# Side-chain swaps in a minibinder against a Thermanaerothrix SCP2 protein

The target is an SCP2 sterol-binding domain-containing protein from Thermanaerothrix.

Target sequence: MSENPTPACFDLVAMLAQRFDPAAARGQEGEIQFFFSGAESGACYLRMTKTACTFHLGEALYPKLTLRVDCDVWKAILRGELTWEKAMMERRFLATGSFPLLAQMPRIFKFG

Starting binder sequence: SLKEAIKLVKEFLEEQKEQAEDPEDKELLQLLIEYADEILEIEENGDEEYSEEDIIEALELVLRIMRIILEKIRRKRQQ

The predicted pose of the binder on its target:
């Protein structure tokens, strides 16, 4: 049986599920898809409901927002070493789907 | 109105894109124009999913990125 450790980036996404603030999300529902590249790669997503957010491996069928990002870039963003704005200007990630949800993520998931 | 503010930001971005000399700057400004278009479409169609506060927050992100790009362009012109 092949056991790869869960990539640290998946752990960071799962942590966002634990930080989810339903009041901040204002009743939005849907999935946020992540595709990680680089030294740690893979797919996972967050599913938001009106009251909760859960972490899932793999791909959502119709995500509201998709982020394609190098794992090290994701780590830097969550550690506060790189802003959304700077990562976007340096083309360090690609976001497709709901731009308003993208803009809200730091407030909803308490990072920044 | 918020709709008018979004249109003004979009028009300003279009002017800046036209004036930009660096293709990389033009591409990023075009990306911001596309975000502003999405925000405007949501505001115009009255999408129930997004409040006025949601739209303002999205526009503020566009403005923050715009400020950074314009400072970069300004610095290049002062070489």
């Amino acid at each position: 049986m092949s056991e790869n450790p869960t990539p640290a980036c998946f752990d960071l996404v799962a942590m966002l599920a634990q930080r989810f603030d339903p009041a901040a999300a204002r009743g939005q529902e849907g999935e946020i898809q992540f595709f990680f590249s680089g030294a740690e790669s893979g797919a996972c997503y967050l599913r938001m409901t009106k009251t909760a957010c859960t972490f899932h491996l793999g791909e959502a069928l119709y995500p509201k927002l998709t982020l394609r990002v190098d794992c090290d870039v994701w780590k830097a963003i969550l550690r506060g070493e790189l802003t959304w704005e700077k990562a976007m200007m340096e083309r360090r990630f690609l976001a497709t789907g709901s731009f308003p949800l993208l803009a809200q993520m730091p407030r909803i998931f308490k990072f920044g | 109105s918020l709709k008018e503010a979004i249109k003004l930001v979009k028009e300003f971005l279009e002017e800046q894109k036209e004036q930009a000399e660096d293709p990389e700057d033009k591409e990023l400004l075009q990306l911001l124009i596309e975000y502003a278009d999405e925000i405007l479409e949501i505001e115009e169609n009255g999408d129930e999913e997004y409040s006025e506060e949601d739209i303002i927050e999205a526009l503020e992100l566009v403005l923050r990125i715009m400020r950074i790009i314009l400072e970069k362009i300004r610095r290049k012109r002062q070489q």

All structures and binding outcomes here are computed predictions, and none has been tested by experiment.

## Round 1: K72M

K72M is predicted to weaken binding to the target. In the binder's third helix, K72 only grazes target M89, and methionine finds no lasting partner; so small a change does little to explain the result. The starting design remains the template, the best design so far, on which each round builds.

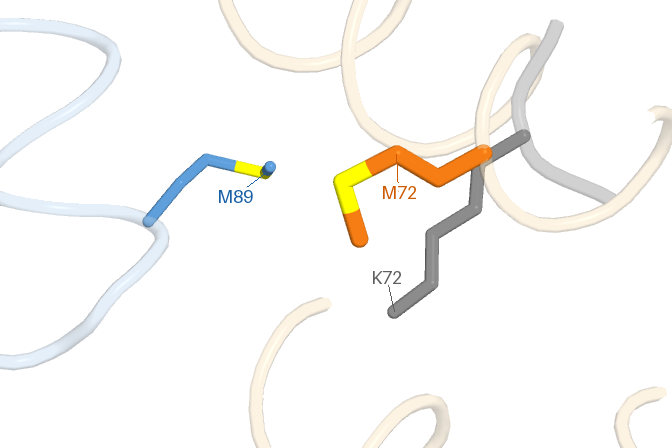
K72M near target M89, with the old side chain in gray, the new one in orange and the target in blue. Dashes in these pictures mark polar contacts in a single prediction; the discussion ignores those that don't recur across predictions.

## Round 2: E27L/E57W/I65W

Following E27L/E57W/I65W, the modelled complex is less stable. Binder L27 still touches target R91 but cannot form a salt bridge, and W57 trades the bridge to target R107 for packing and a backbone hydrogen bond at A103. Binder W65 reaches further, to target W84 and F99. The lost charge pairs may outweigh these gains.

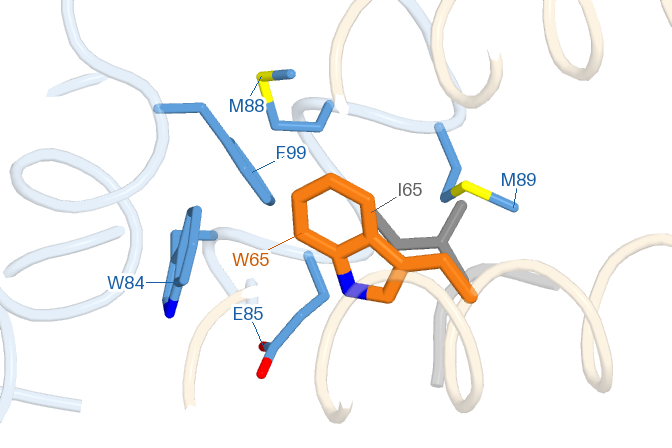
I65W with target W84, E85, M88, M89 and F99.

## Round 3: I39F/E53N/V62A

For I39F/E53N/V62A, predicted binding worsens sharply, and no reliable placement on the target emerges. In the template, binder I39 and V62 meet target F99 from the second and third helices, while E53 pairs with target R26. Reshaping the surroundings of F99 or removing the charge could each be responsible.

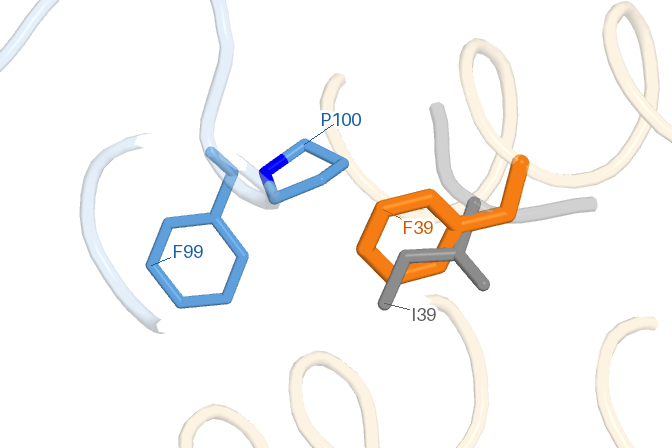
I39F with target F99 and P100.

## Round 4: Y35W/E53H/E57A

Following Y35W/E53H/E57A, the complex shows essentially unchanged predicted binding, and the template is kept. Binder W35 covers target M88 and F99 as tyrosine does. H53 and A57 still touch target R26 and Q104, respectively, but the salt bridges from both positions disappear. Those bridges seem dispensable here, unless the tryptophan compensates.

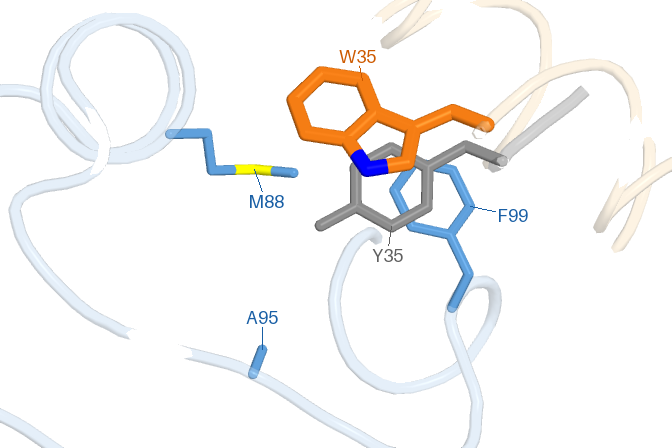
Y35W with target M88, A95 and F99.

## Round 5: Y35I

Bearing Y35I, the binder is expected to bind the target less strongly. On the second helix, tyrosine spans target M88 and F99, whereas the shorter isoleucine reaches only F99. With this template, losing the methionine contact is a plausible cost.

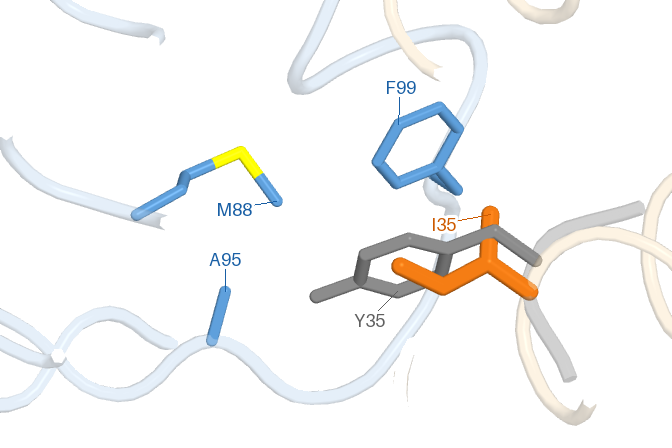
Y35I with target M88, A95 and F99.

## Round 6: D54Y

D54Y greatly weakens predicted binding, leaving the binder's position uncertain. Early in the third helix, D54 forms a salt bridge with target R26 and a hydrogen bond with target Q104. A bulky, neutral ring is probably a poor substitute for a small acid at this polar site.

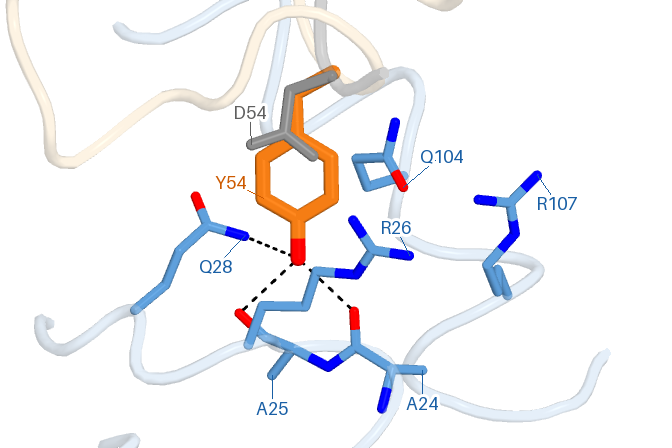
D54Y with target R26, Q28, Q104 and R107.

## Round 7: L28V/E57Q/A58V

Following L28V/E57Q/A58V, the complex is predicted to be far less stable, with no dependable binding geometry. In the template, binder L28 rests on target M89, E57 pairs with target R107, and A58 lies against target F99 and P100. Valine may crowd the space that alanine fills, though the other swaps could contribute.

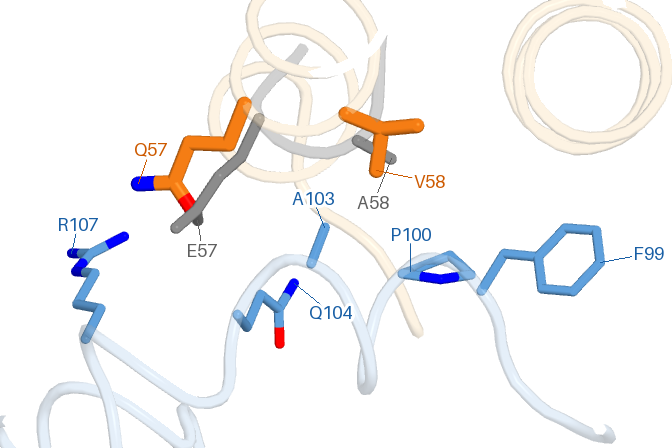
E57Q/A58V with target F99, P100, A103, Q104 and R107.

## Round 8: E38Q

With E38Q, predicted binding holds, and the template stays as it is. On the binder's second helix, glutamate touches target F99 and hydrogen-bonds to its backbone. Glutamine, whose amide can donate as well as accept, bonds to the backbone of both G97 and F99 but loses the packing, apparently an even exchange.

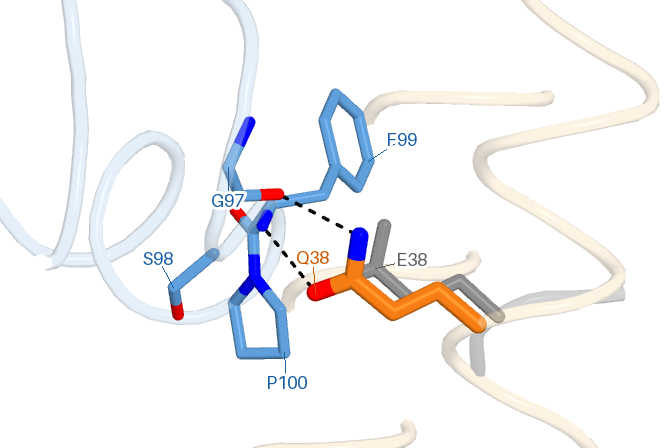
E38Q with target G97, S98, F99 and P100.

## Round 9: L28I/R64L/K72N

Following L28I/R64L/K72N, the modelled complex shows impaired binding. Binder I28 keeps its contact with target M89, which N72, like the lysine, only brushes. L64 still lies against target E85 but cannot pair with its charge, making that salt bridge the most visible loss, though not a proven cause.

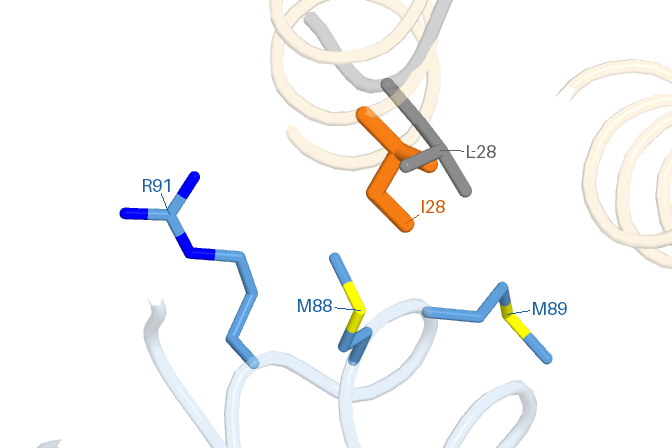
L28I with target M88, M89 and R91.

## Round 10: L31I/L61N/K72E

Bearing L31I/L61N/K72E, the binder is predicted to bind far less strongly and cannot be placed reliably. Binder L31 and K72 make little contact in the template, whereas L61, midway along the third helix, lies against target E85, F99 and A103. A polar amide in that largely nonpolar spot is the likeliest problem.

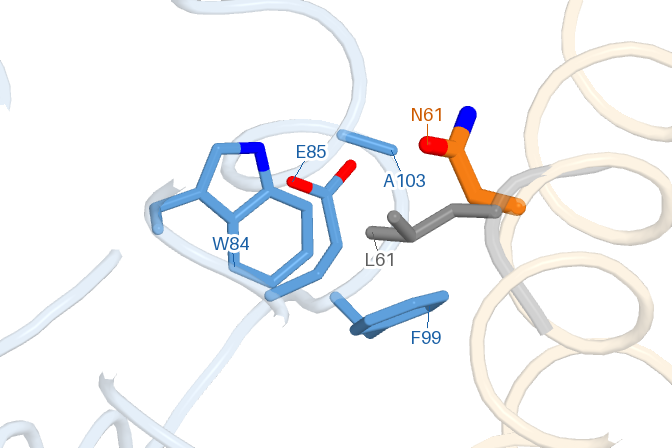
L61N with target W84, E85, F99 and A103.

## Round 11: E27K/E53Y/E57Y

E27K/E53Y/E57Y severely weakens predicted binding, and no convincing complex results. In the template these glutamates pair with target R91, R26 and R107, respectively. Since round 4 tolerates losing the charges at binder positions 53 and 57, the bulk of the tyrosines or a lysine facing R91 may matter more.

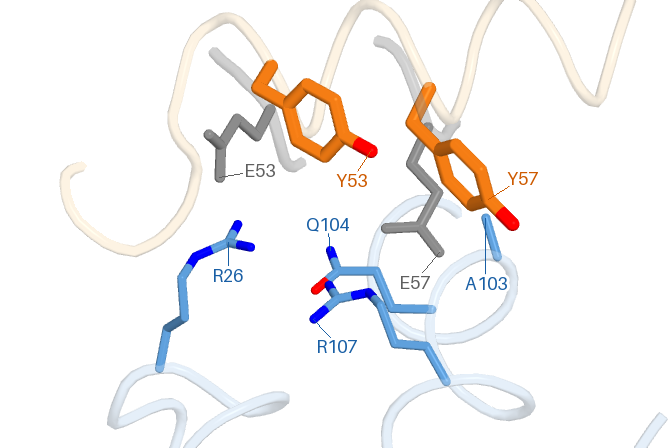
E53Y/E57Y with target R26, A103, Q104 and R107.

## Round 12: E38Q/L61V/I68L

Following E38Q/L61V/I68L, the modelled complex is far more stable, and this design becomes the template. Binder Q38 again bonds to the target backbone at G97 and F99. V61 keeps target F99 and A103 while exchanging E85 for W84, a better chemical match for a hydrocarbon side chain. L68 adds target K86 to its contacts with E85 and M89.

Elsewhere, binder I65 shifts from target M88 to W84, and D54 gains a salt bridge with target R107. Because E38Q alone changes little, the gain probably involves the third-helix swaps, but neither can be credited individually.

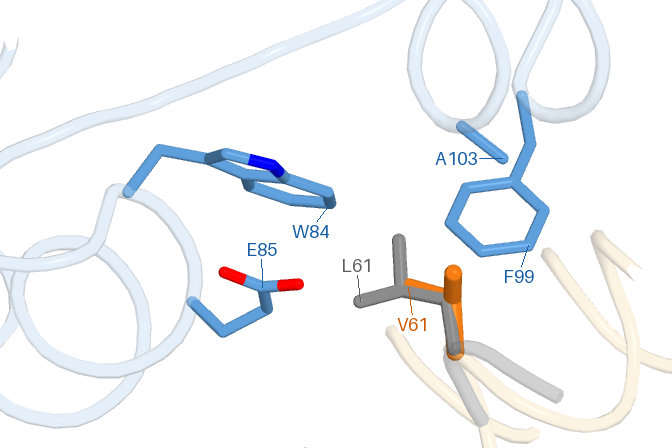
L61V with target W84, E85, F99 and A103.

## Round 13: V61W

For V61W, predicted binding worsens greatly. Tryptophan retains target W84, F99 and A103 and adds L102, but binder L31 and K72 lose hold of target M88 and M89, respectively. The large ring may displace neighbouring parts of the interface.

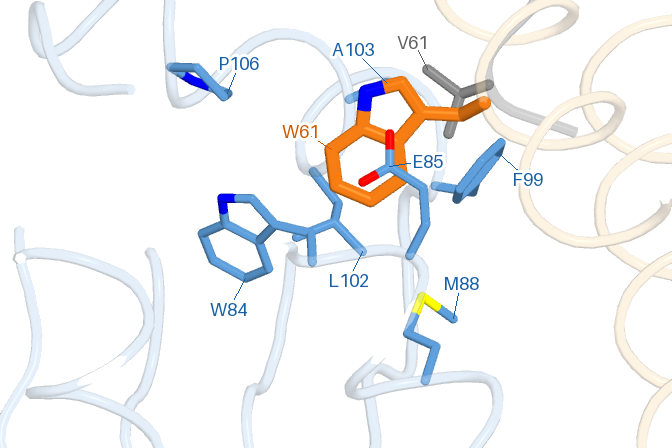
V61W with target W84, F99, L102 and A103.

## Round 14: E24H/E27A/K72P

Following E24H/E27A/K72P, the complex shows poorer predicted binding. Binder H24 adds hydrogen bonds to target R91 and the M89 backbone, but A27 gives up the salt bridge to R91. Binder positions 72 and 68 both lose contact with M89, perhaps because proline distorts the third helix.

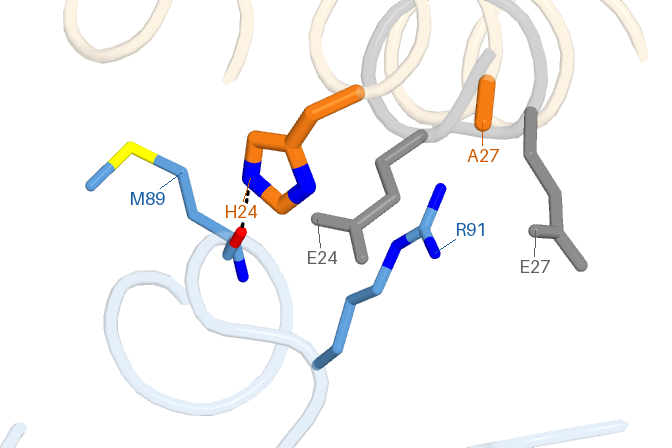
E24H/E27A with target M89 and R91.

## Round 15: D54Q/V62W/I65R

Bearing D54Q/V62W/I65R, the binder is expected to bind much less strongly, and no trustworthy arrangement is found. The swaps remove the acid that pairs with target R26 and R107, put a large ring beside target F99, and introduce a charge next to target W84. Any of these could disrupt the fit.

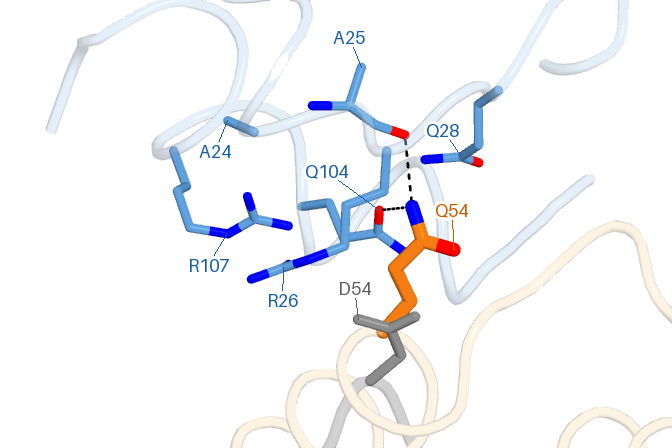
D54Q with target R26, Q28, Q104 and R107.

## Round 16: Y35I

Y35I is predicted to strengthen binding to the target, and the swap joins the template. Isoleucine keeps target F99 while giving up the tyrosine's contact with M88 and its hydrogen bond to the A95 backbone. Elsewhere, binder A58 regains target P100, Y50 settles against target Q28, and D54 exchanges target R107 for Q104.

The same swap is unfavourable in round 5, so its effect depends on E38Q/L61V/I68L. In this setting, a smaller side chain may let the helices seat better around target F99 and P100.

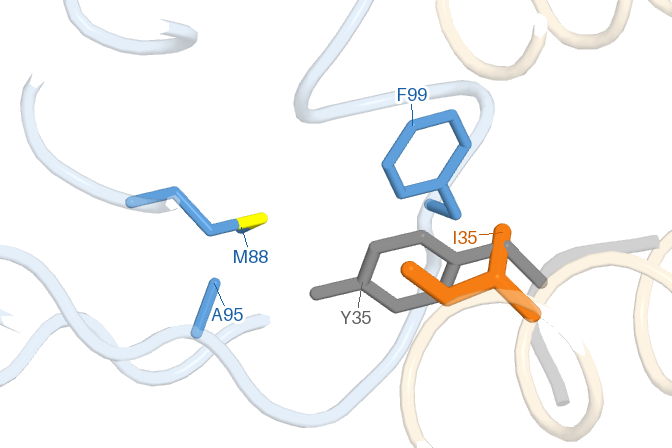
Y35I with target M88, A95 and F99.

## Round 17: L28M/D54N/E57A

Following L28M/D54N/E57A, the predicted complex is less stable. Binder M28 reaches target M88 as well as M89, and N54 keeps the hydrogen bond to target Q104. However, the salt bridges to target R26 and R107 vanish, and binder loop residues E49 and Y50 release target Q28. These polar losses may outweigh the added packing.

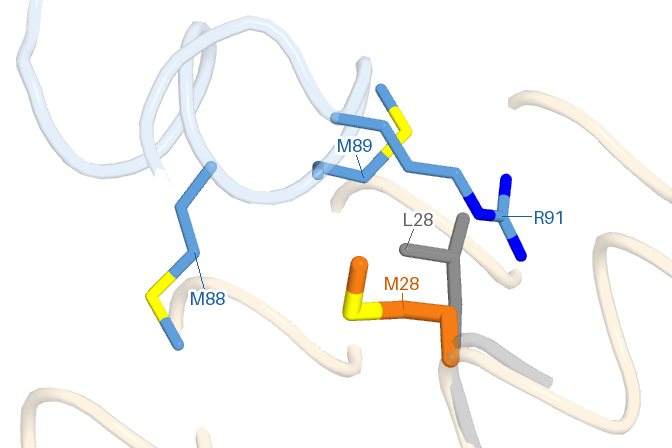
L28M with target M88, M89 and R91.

## Round 18: E27D/Q38N/I69V

With E27D/Q38N/I69V, predicted binding worsens. Binder N38 preserves the backbone bonds to target G97 and F99, and V69 sits against target M89. D27, perhaps too short, replaces the salt bridge to target R91 with a hydrogen bond from its own backbone. Binder I65 and L68 also lose contacts along target W84 to K86, so the cause remains open.

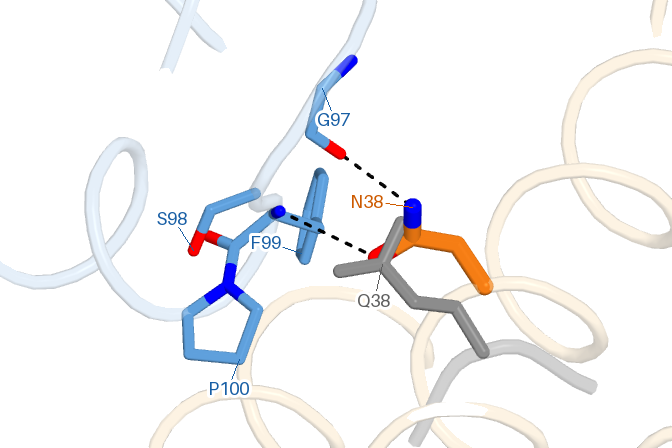
Q38N with target G97, S98, F99 and P100.

## Round 19: E24D/D54Q/V61I

Following E24D/D54Q/V61I, the modelled complex shows greatly impaired binding. Binder D24 makes a backbone hydrogen bond to target R91, while Q54 keeps target Q104 but loses the salt bridge to R26. I61 touches the same residues as valine, yet binder I65 parts from target W84. The missing charge and extra bulk are both plausible causes.

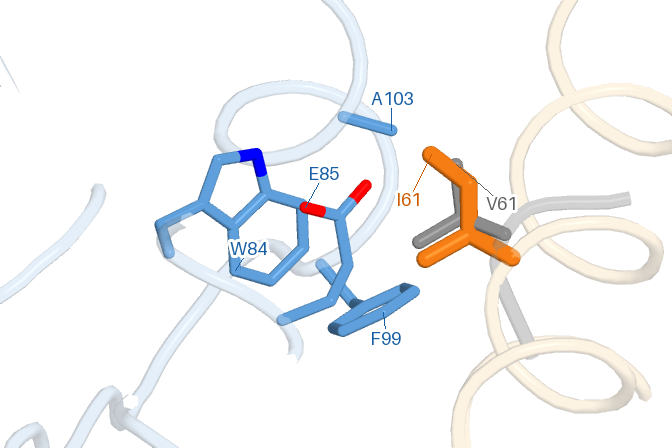
V61I with target W84, E85, F99 and A103.

## What the predictions favor

The best design comes from round 16 and carries Y35I/E38Q/L61V/I68L. Its interface is predicted with confidence, and its computed binding is far better than that of the starting design.

Final binder sequence: SLKEAIKLVKEFLEEQKEQAEDPEDKELLQLLIEIADQILEIEENGDEEYSEEDIIEALEVVLRIMRLILEKIRRKRQQ

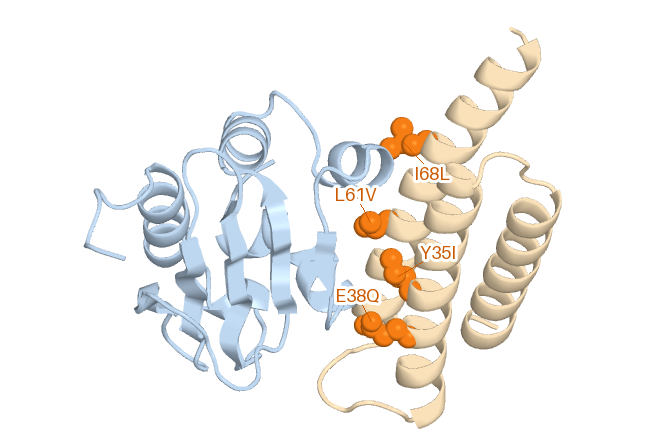
The final complex, with the target in pale blue, the binder in pale orange and the side chains that differ from the start as orange spheres.

The predictions favor compact, nonpolar side chains around target W84, F99, P100 and A103, supplied by binder I35, I42, A58, V61, V62 and I65. Valine at position 61 features in the largest gain, while isoleucine at 35 helps only once the other retained swaps are present. Binder L28, L31 and L68 extend this surface over target M88 and M89.

Polar partners surround that core. Binder Q38 bonds to the target backbone at G97 and F99, and Y50 to target Q28 and S98. Binder E27, E49, D54 and E57 pair with target R91, K64, R26 and R107, respectively, and binder R64 with target E85. Aspartate at 54 and glutamate at 27 appear most worth keeping: every design replacing either fares worse, although usually alongside other swaps. The charges at 53 and 57 seem more negotiable.

The clearest things to avoid are tryptophan at binder position 61 and tyrosine at 54, each strongly unfavourable alone. Combined swaps also caution against polar residues at 61 or 65 and added bulk at 39, 58 or 62. Overall, the predictions favor a close fit around target F99, bordered by matching charges, over simply adding contacts.